# Side-chain swaps in a minibinder against a TlpA family disulfide reductase

Target, a TlpA family protein disulfide reductase from Accumulibacter sp.: MRRAVLSPPRRRAGSGCRMLLLLACALTQAAAAAELRAVPARPLPAAAAGTSLDAKLAALAGRPVIINFWASWCEPCRDEMPALQHLGARWREQRLAVLTVAVADQRARLDAFLTAHAIELPVIDDREQQLSRALGVRLLPTTLVLDHQHRTRLRAEGAIDWHSAAVSQRLRSVLARPPR

Starting binder, 75 residues: MIREELLEYISEEDVDEIFEEFSKKNPDSKIVGNNVIEEGDTLTVFLLAKNLKENAAALYMYEYYRDGDKWVEKE

A model of the two together, with the target as the first chain:
Amino acid sequence: MRRAVLSPPRRRAGSGCRMLLLLACALTQAAAAAELRAVPARPLPAAAAGTSLDAKLAALAGRPVIINFWASWCEPCRDEMPALQHLGARWREQRLAVLTVAVADQRARLDAFLTAHAIELPVIDDREQQLSRALGVRLLPTTLVLDHQHRTRLRAEGAIDWHSAAVSQRLRSVLARPPR
Amino acid sequence: MIREELLEYISEEDVDEIFEEFSKKNPDSKIVGNNVIEEGDTLTVFLLAKNLKENAAALYMYEYYRDGDKWVEKE
Repeated sequence: MRRAVLSPPRRRAGSGCRMLLLLACALTQAAAAAELRAVPARPLPAAAAGTSLDAKLAALAGRPVIINFWASWCEPCRDEMPALQHLGARWREQRLAVLTVAVADQRARLDAFLTAHAIELPVIDDREQQLSRALGVRLLPTTLVLDHQHRTRLRAEGAIDWHSAAVSQRLRSVLARPPR
Repeated sequence: MIREELLEYISEEDVDEIFEEFSKKNPDSKIVGNNVIEEGDTLTVFLLAKNLKENAAALYMYEYYRDGDKWVEKE
């Protein structure tokens, strides 16, 4: 079978508006929130060493960390950002830090989105998906919760209801467990 | 919206074919995002597709290299 060959766009102005209005009665169903599930406690893979993630984690030694993988063109990722942005304040006593990794995004679009939505979370640029591949992240959004030794303890694939009692209970069990 | 960025690089007919081929291979998924990154002689097309029963979206990547005024799929 031949490889796909893509043609350039036509240079004609004129978006012919083909108005075939099918009034579909859309049954909107709320998507179920993702589960924040326990995983075997493991350090981050060696492939993450020497990355900007590695440097940011070194600056956060002794603090639990949430790492959220997202993209500015990913709608479910954007939907959880307001709650994610406030997690540090909500879990201040546990010294929770929140880092984000922008996957397969363009710097100009990423910066425009952050400015337009007043997002102040740290963003690690993963345009080429090096970090996401090294950490086995194939779904967006994906969230990793690291304990104070920076071992991964919880994982979610999909947007999380960060205010739910279930999520709060899972976070408390991980964030409140410093080793002696 | 969802298709507009691709149409800056690729004919509407080819965009429709990409989406149709994806849907044929992934019948339980809905495309919920796309991105395109041109860098030198490489064009990378990203599709984000959500399984209808889940709220997570899987990232798909298609790479092309420039051949004249066209883009040819990289194996």

In the starting model, the binder's first three strands covered the target's W73 and its neighbors, including A104, Q129 and L140. Its second helix and fourth strand met the target's N-terminal tail around L6. All structures and binding effects here were computed, and none were measured. Each step was compared with the parent sequence, the best design up to that point.

## Step 1: K50V

In the K50V variant, the binder's predicted hold on the target was far weaker. K50, on strand 2, had only grazed the target's A31, yet valine left no reliable binding pose. So faint a contact does not explain the loss. The swap was dropped.

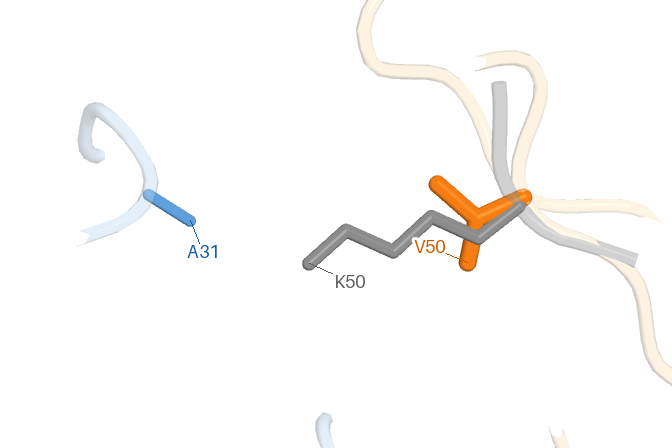
K50V overlaid on the earlier pose near the target's A31, with the old side chain gray, the new one orange and target residues blue. Only one of the repeated predictions is pictured each time, with dashes for its possible hydrogen bonds; only those that persist from model to model count as bonds in the text.

## Step 2: I10L

The modelled interaction between the target and the I10L variant was essentially unaffected. The loop residue I10 had rested against the target's L6, while leucine found no lasting partner. The binder shifted, losing contacts with the target's S7 and R10 but gaining others at E75, P76 and R109, which may have compensated. The parent stayed.

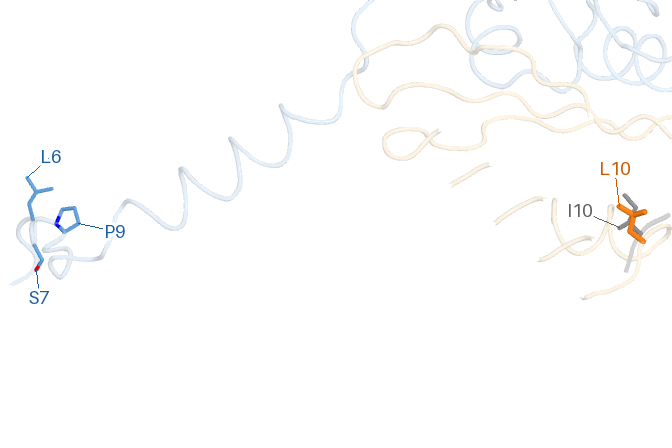
I10L with the target's L6, S7 and P9.

## Step 3: E13R

Adding E13R to the binder made little difference to predicted binding. Reversing this charge on helix 2 removed a salt bridge to the target's R10, and the binder moved toward the target's E75 and P76. That bridge appeared dispensable, but the swap was not kept.

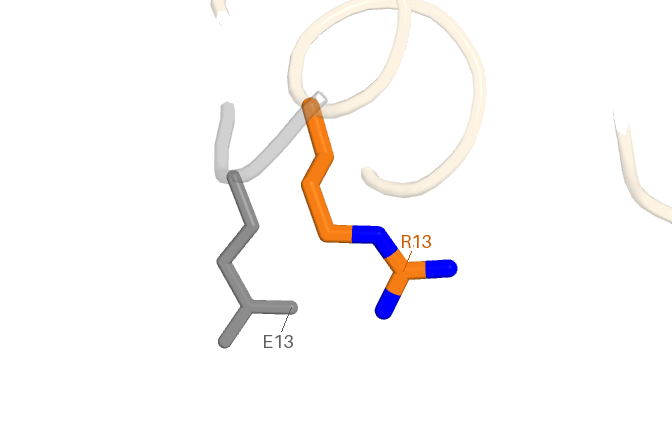
E13R, with the old binder overlaid on the new pose and no target residue near enough to draw.

## Step 4: A57F

The A57F variant seemed, by prediction, to bind less strongly than the parent sequence. This loop position kept its backbone hydrogen bond to the target's L140, and the ring added contact with P76. The contacts offer no clear cause for the decline, and alanine stayed.

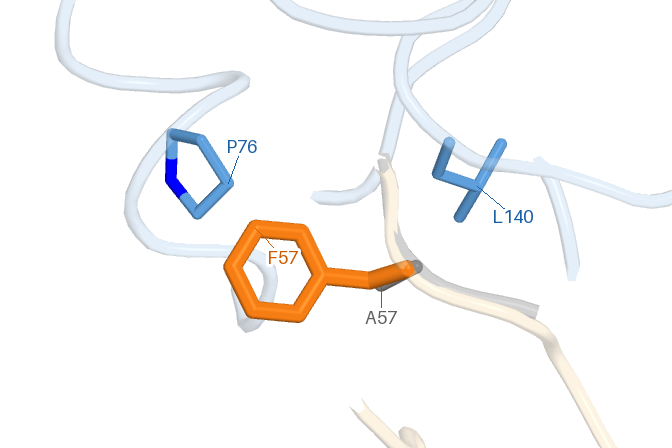
A57F with the target's P76 and L140.

## Step 5: Y64D

Once Y64D was introduced, the design became a far weaker binder in the model, with no dependable pose. Y64, on strand 3, had lain against the target's L6. A short, charged aspartate is a poor partner for leucine and may also have destabilized the strand. It was discarded.

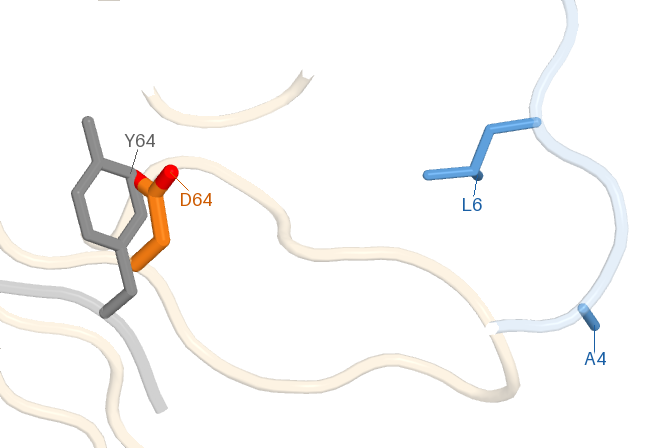
Y64D with the target's A4 and L6.

## Step 6: D69P+E73D

In the D69P+E73D variant, the computed hold on the target was about the same. Proline gave up the loop's contact with the target's P8. On strand 4, the binder's E73 had touched the target's R3 and hydrogen-bonded to A4. In a shifted pose, aspartate instead bonded to the backbone of M1 and formed a salt bridge with R2. Neither swap was kept.

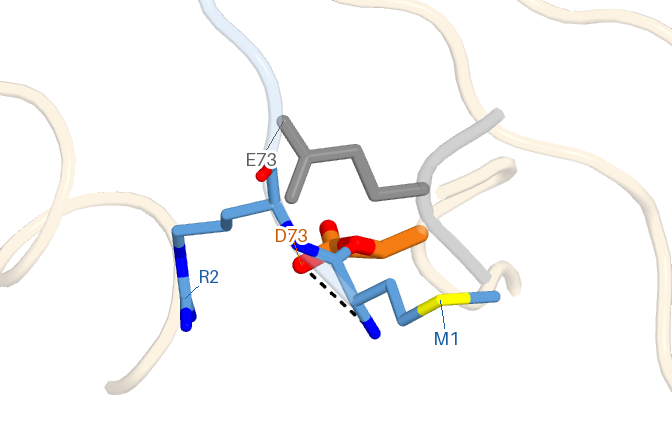
E73D with the target's M1 and R2, the old binder overlaid on the new pose.

## Step 7: A56M

The predicted interaction with the target suffered badly in the A56M variant. A56 had sat in a loop against the target's L139, and with methionine no trustworthy pose emerged. The longer side chain probably lacked room, and the parent stayed.

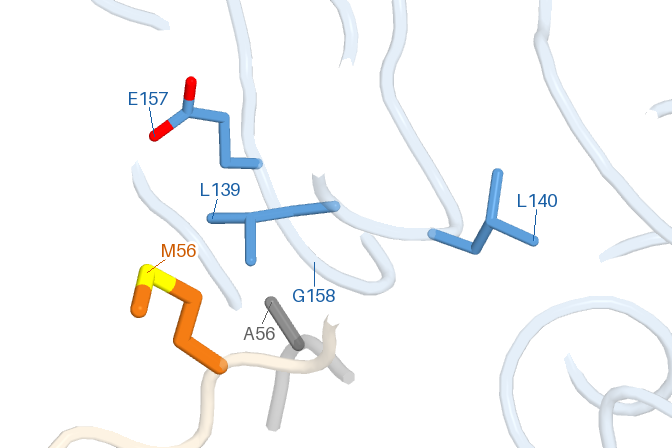
A56M overlaid on the earlier pose, with the target's L139, L140, E157 and G158.

## Step 8: Y65H

Adding Y65H left expected binding about where it was. Neither side chain at this strand 3 position engaged the target consistently, and the only loss was a contact between the binder's E75 and the target's R3. Tyrosine was retained.

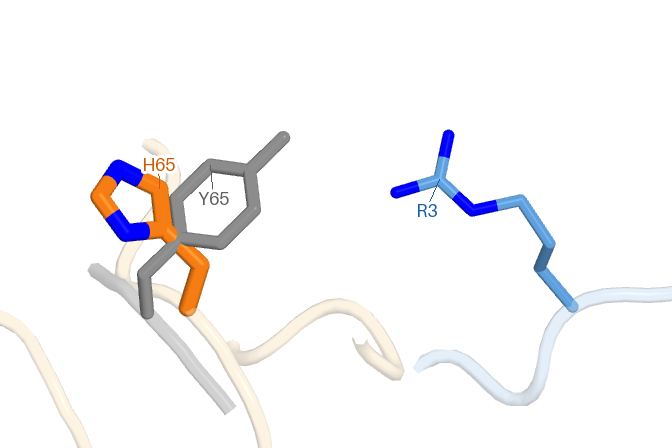
Y65H with the target's R3.

## Step 9: F46N

The F46N variant appeared in the model to bind more strongly than the parent sequence. F46, on strand 2, had pressed against the target's W73, A104 and Q129. Asparagine still touched W73 and formed a hydrogen bond with Q129, so a small amide may suit this partly polar spot better than a ring. F46N was carried forward.

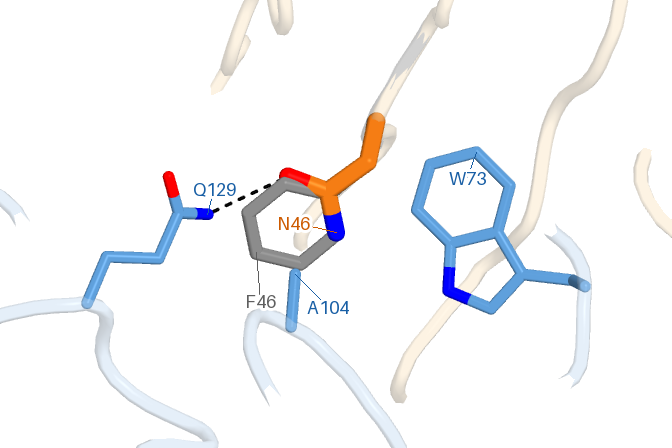
F46N with the target's W73, A104 and Q129.

## Step 10: A57Q+K70E

With A57Q+K70E introduced, the design became a tighter predicted binder. Q57 kept the backbone bond to the target's L140 and reached P76. On strand 4, E70 still touched the target's V5 but lost lysine's hydrogen bond to S7. Negative charge might suit the arginine-rich tail, though no new salt bridge appeared. Both swaps entered the parent, their separate contributions unknown.

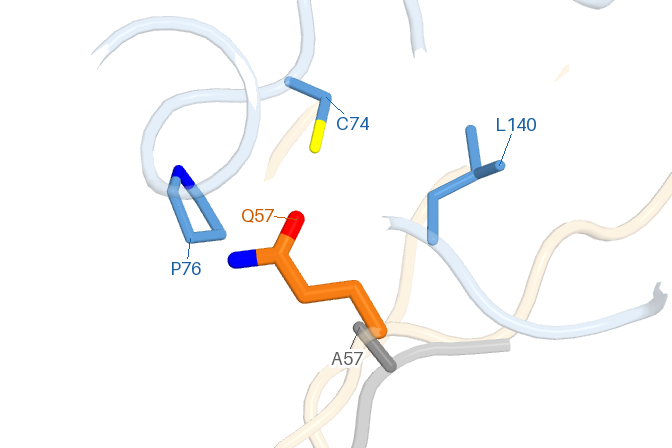
A57Q with the target's C74, P76 and L140.

## Step 11: Q57I+E73K

In the Q57I+E73K variant, the binder's modelled hold was weaker. I57 added the target's W73 to its existing partners, while K73 lost the bonds to A4 and the pose shifted. Lysine may have been repelled by the tail's arginines, but either swap could have been responsible. Both were dropped.

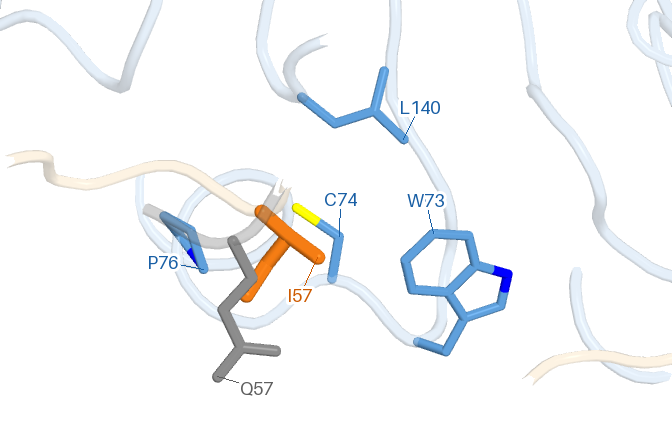
Q57I with the target's W73, C74, P76 and L140, the old binder overlaid on the new pose.

## Step 12: L48F+E54R

The computed interaction between the target and the L48F+E54R variant suffered greatly. L48, on strand 2, had nestled against the target's W73, C74 and L140, whereas phenylalanine reached only W73. The loop residue E54 had no regular partner, and arginine there touched the target's L139. This step alone could not separate the two effects, and the parent stayed.

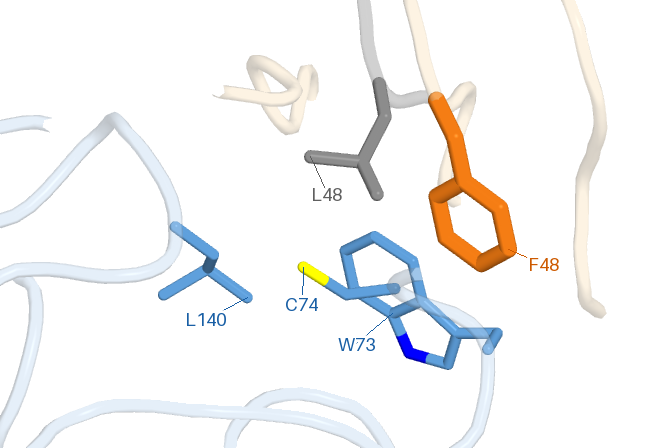
L48F with the target's W73, C74 and L140.

## Step 13: N35S+E73F

Adding N35S+E73F weakened predicted binding. On strand 1, serine preserved asparagine's contact with the target's W73 and its hydrogen bond to the A104 backbone. F73 lost the bonds to the target's A4 and only brushed R2 as the binder shifted. The lost bonds are a possible cause, although step 6 had tolerated trading them for others. Neither swap was kept.

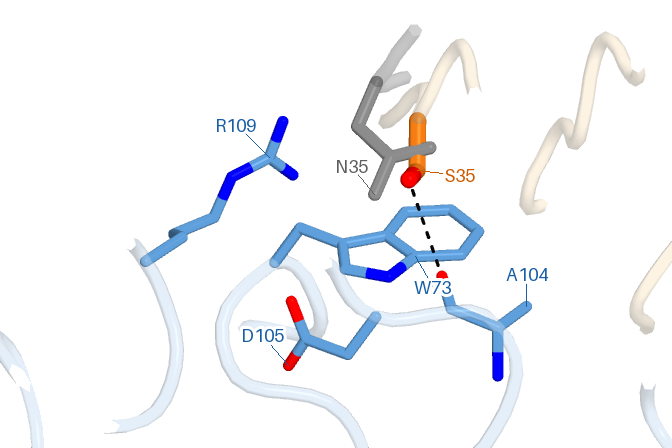
N35S with the target's W73, A104, D105 and R109.

## Step 14: A56G

The A56G variant seemed, computationally, to bind more strongly than the parent sequence. Alanine had leaned on the target's L139 and E157. Glycine only skimmed these, along with L140 and G158, while the binder's E54 gained a salt bridge to the target's R138. Together with A56M, this suggested a cramped spot where removing the side chain let the loop settle. A56G joined the parent.

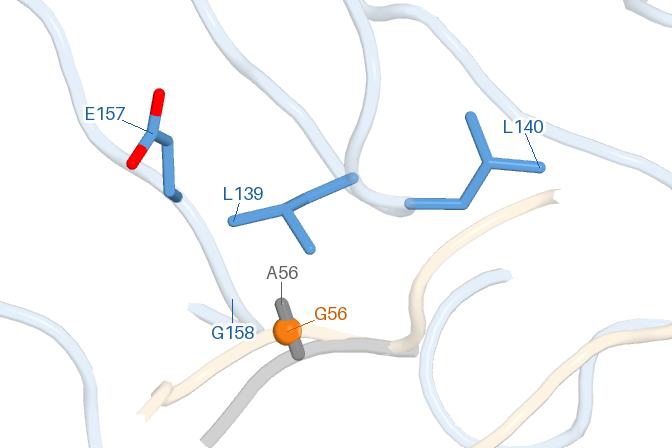
A56G with the target's L139, L140, E157 and G158.

## Step 15: N35L

Once N35L was introduced, the design became a weaker predicted binder. Leucine touched the target's W73, D105, Q106 and R109, but its side chain could not hydrogen-bond to the A104 backbone. Wider contact with mostly polar neighbors apparently did not repay that loss, and asparagine stayed.

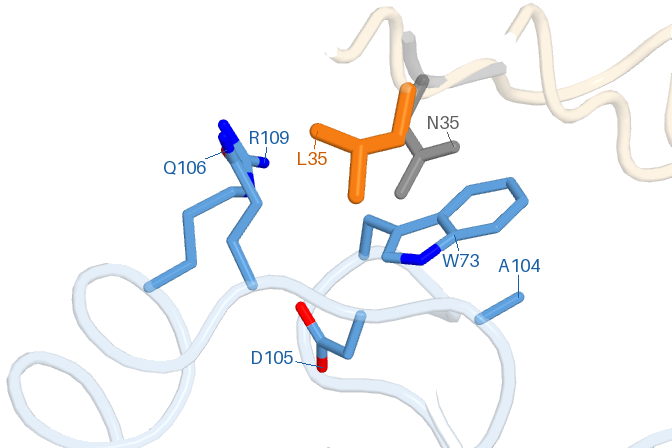
N35L with the target's W73, A104, D105, Q106 and R109.

## Step 16: L48F

In the L48F variant, the predicted hold on the target was far weaker. The ring again lost the target's C74 and L140, and the binder's N35 and N46 also came away from W73. Its bulk probably propped the surfaces apart, which could account for step 12 as well. Leucine was retained.

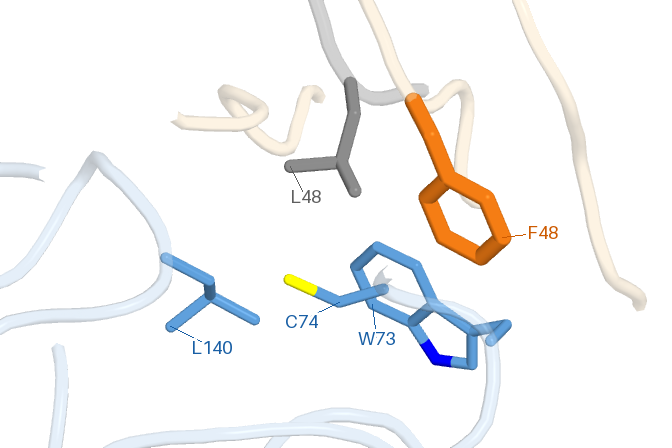
L48F on its own, with the target's W73, C74 and L140.

## The resulting design

The best design carried F46N+A56G+A57Q+K70E. It was predicted to bind far better than the starting binder, with a confidently modelled interface.

Final sequence: MIREELLEYISEEDVDEIFEEFSKKNPDSKIVGNNVIEEGDTLTVNLLAKNLKENGQALYMYEYYRDGDEWVEKE

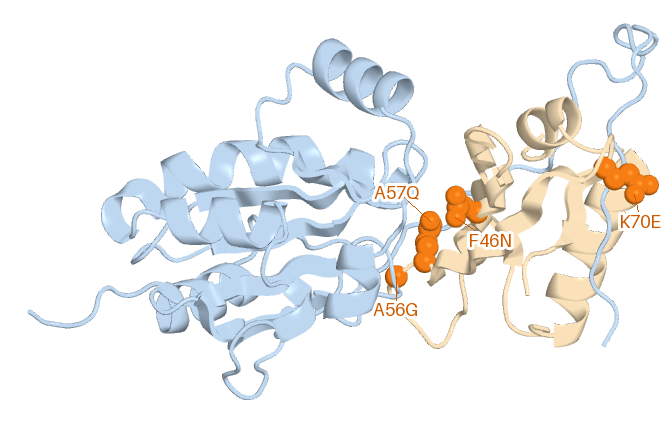
The final complex, with the target pale blue, the binder pale orange and side chains that differ from the start as orange spheres.

## What this target wants from a binder

The predictions favor a close fit around the target's W73. On the binder, that means leucine at 48, reaching the target's C74 and L140, flanked by small hydrogen-bonding side chains: N35 for the target's A104 backbone and N46 for its Q129.

In the binder's loop beside the target's L139 and L140, they favor glycine at 56, with E54 facing the target's R138. Position 57 supplies a backbone bond to L140, and glutamine there was favored in combination with K70E.

Along the target's tail, the models favor the binder's aromatic Y64 against L6 and are consistent with acidic side chains at binder positions 70 and 73. Binder positions 10, 13, 65 and 69 tolerated the swaps tried.

The predictions argue against bulk at binder positions 48 and 56, phenylalanine at 57, leucine at 35 and aspartate at 64. They also favor keeping K50, despite its faint contact with the target.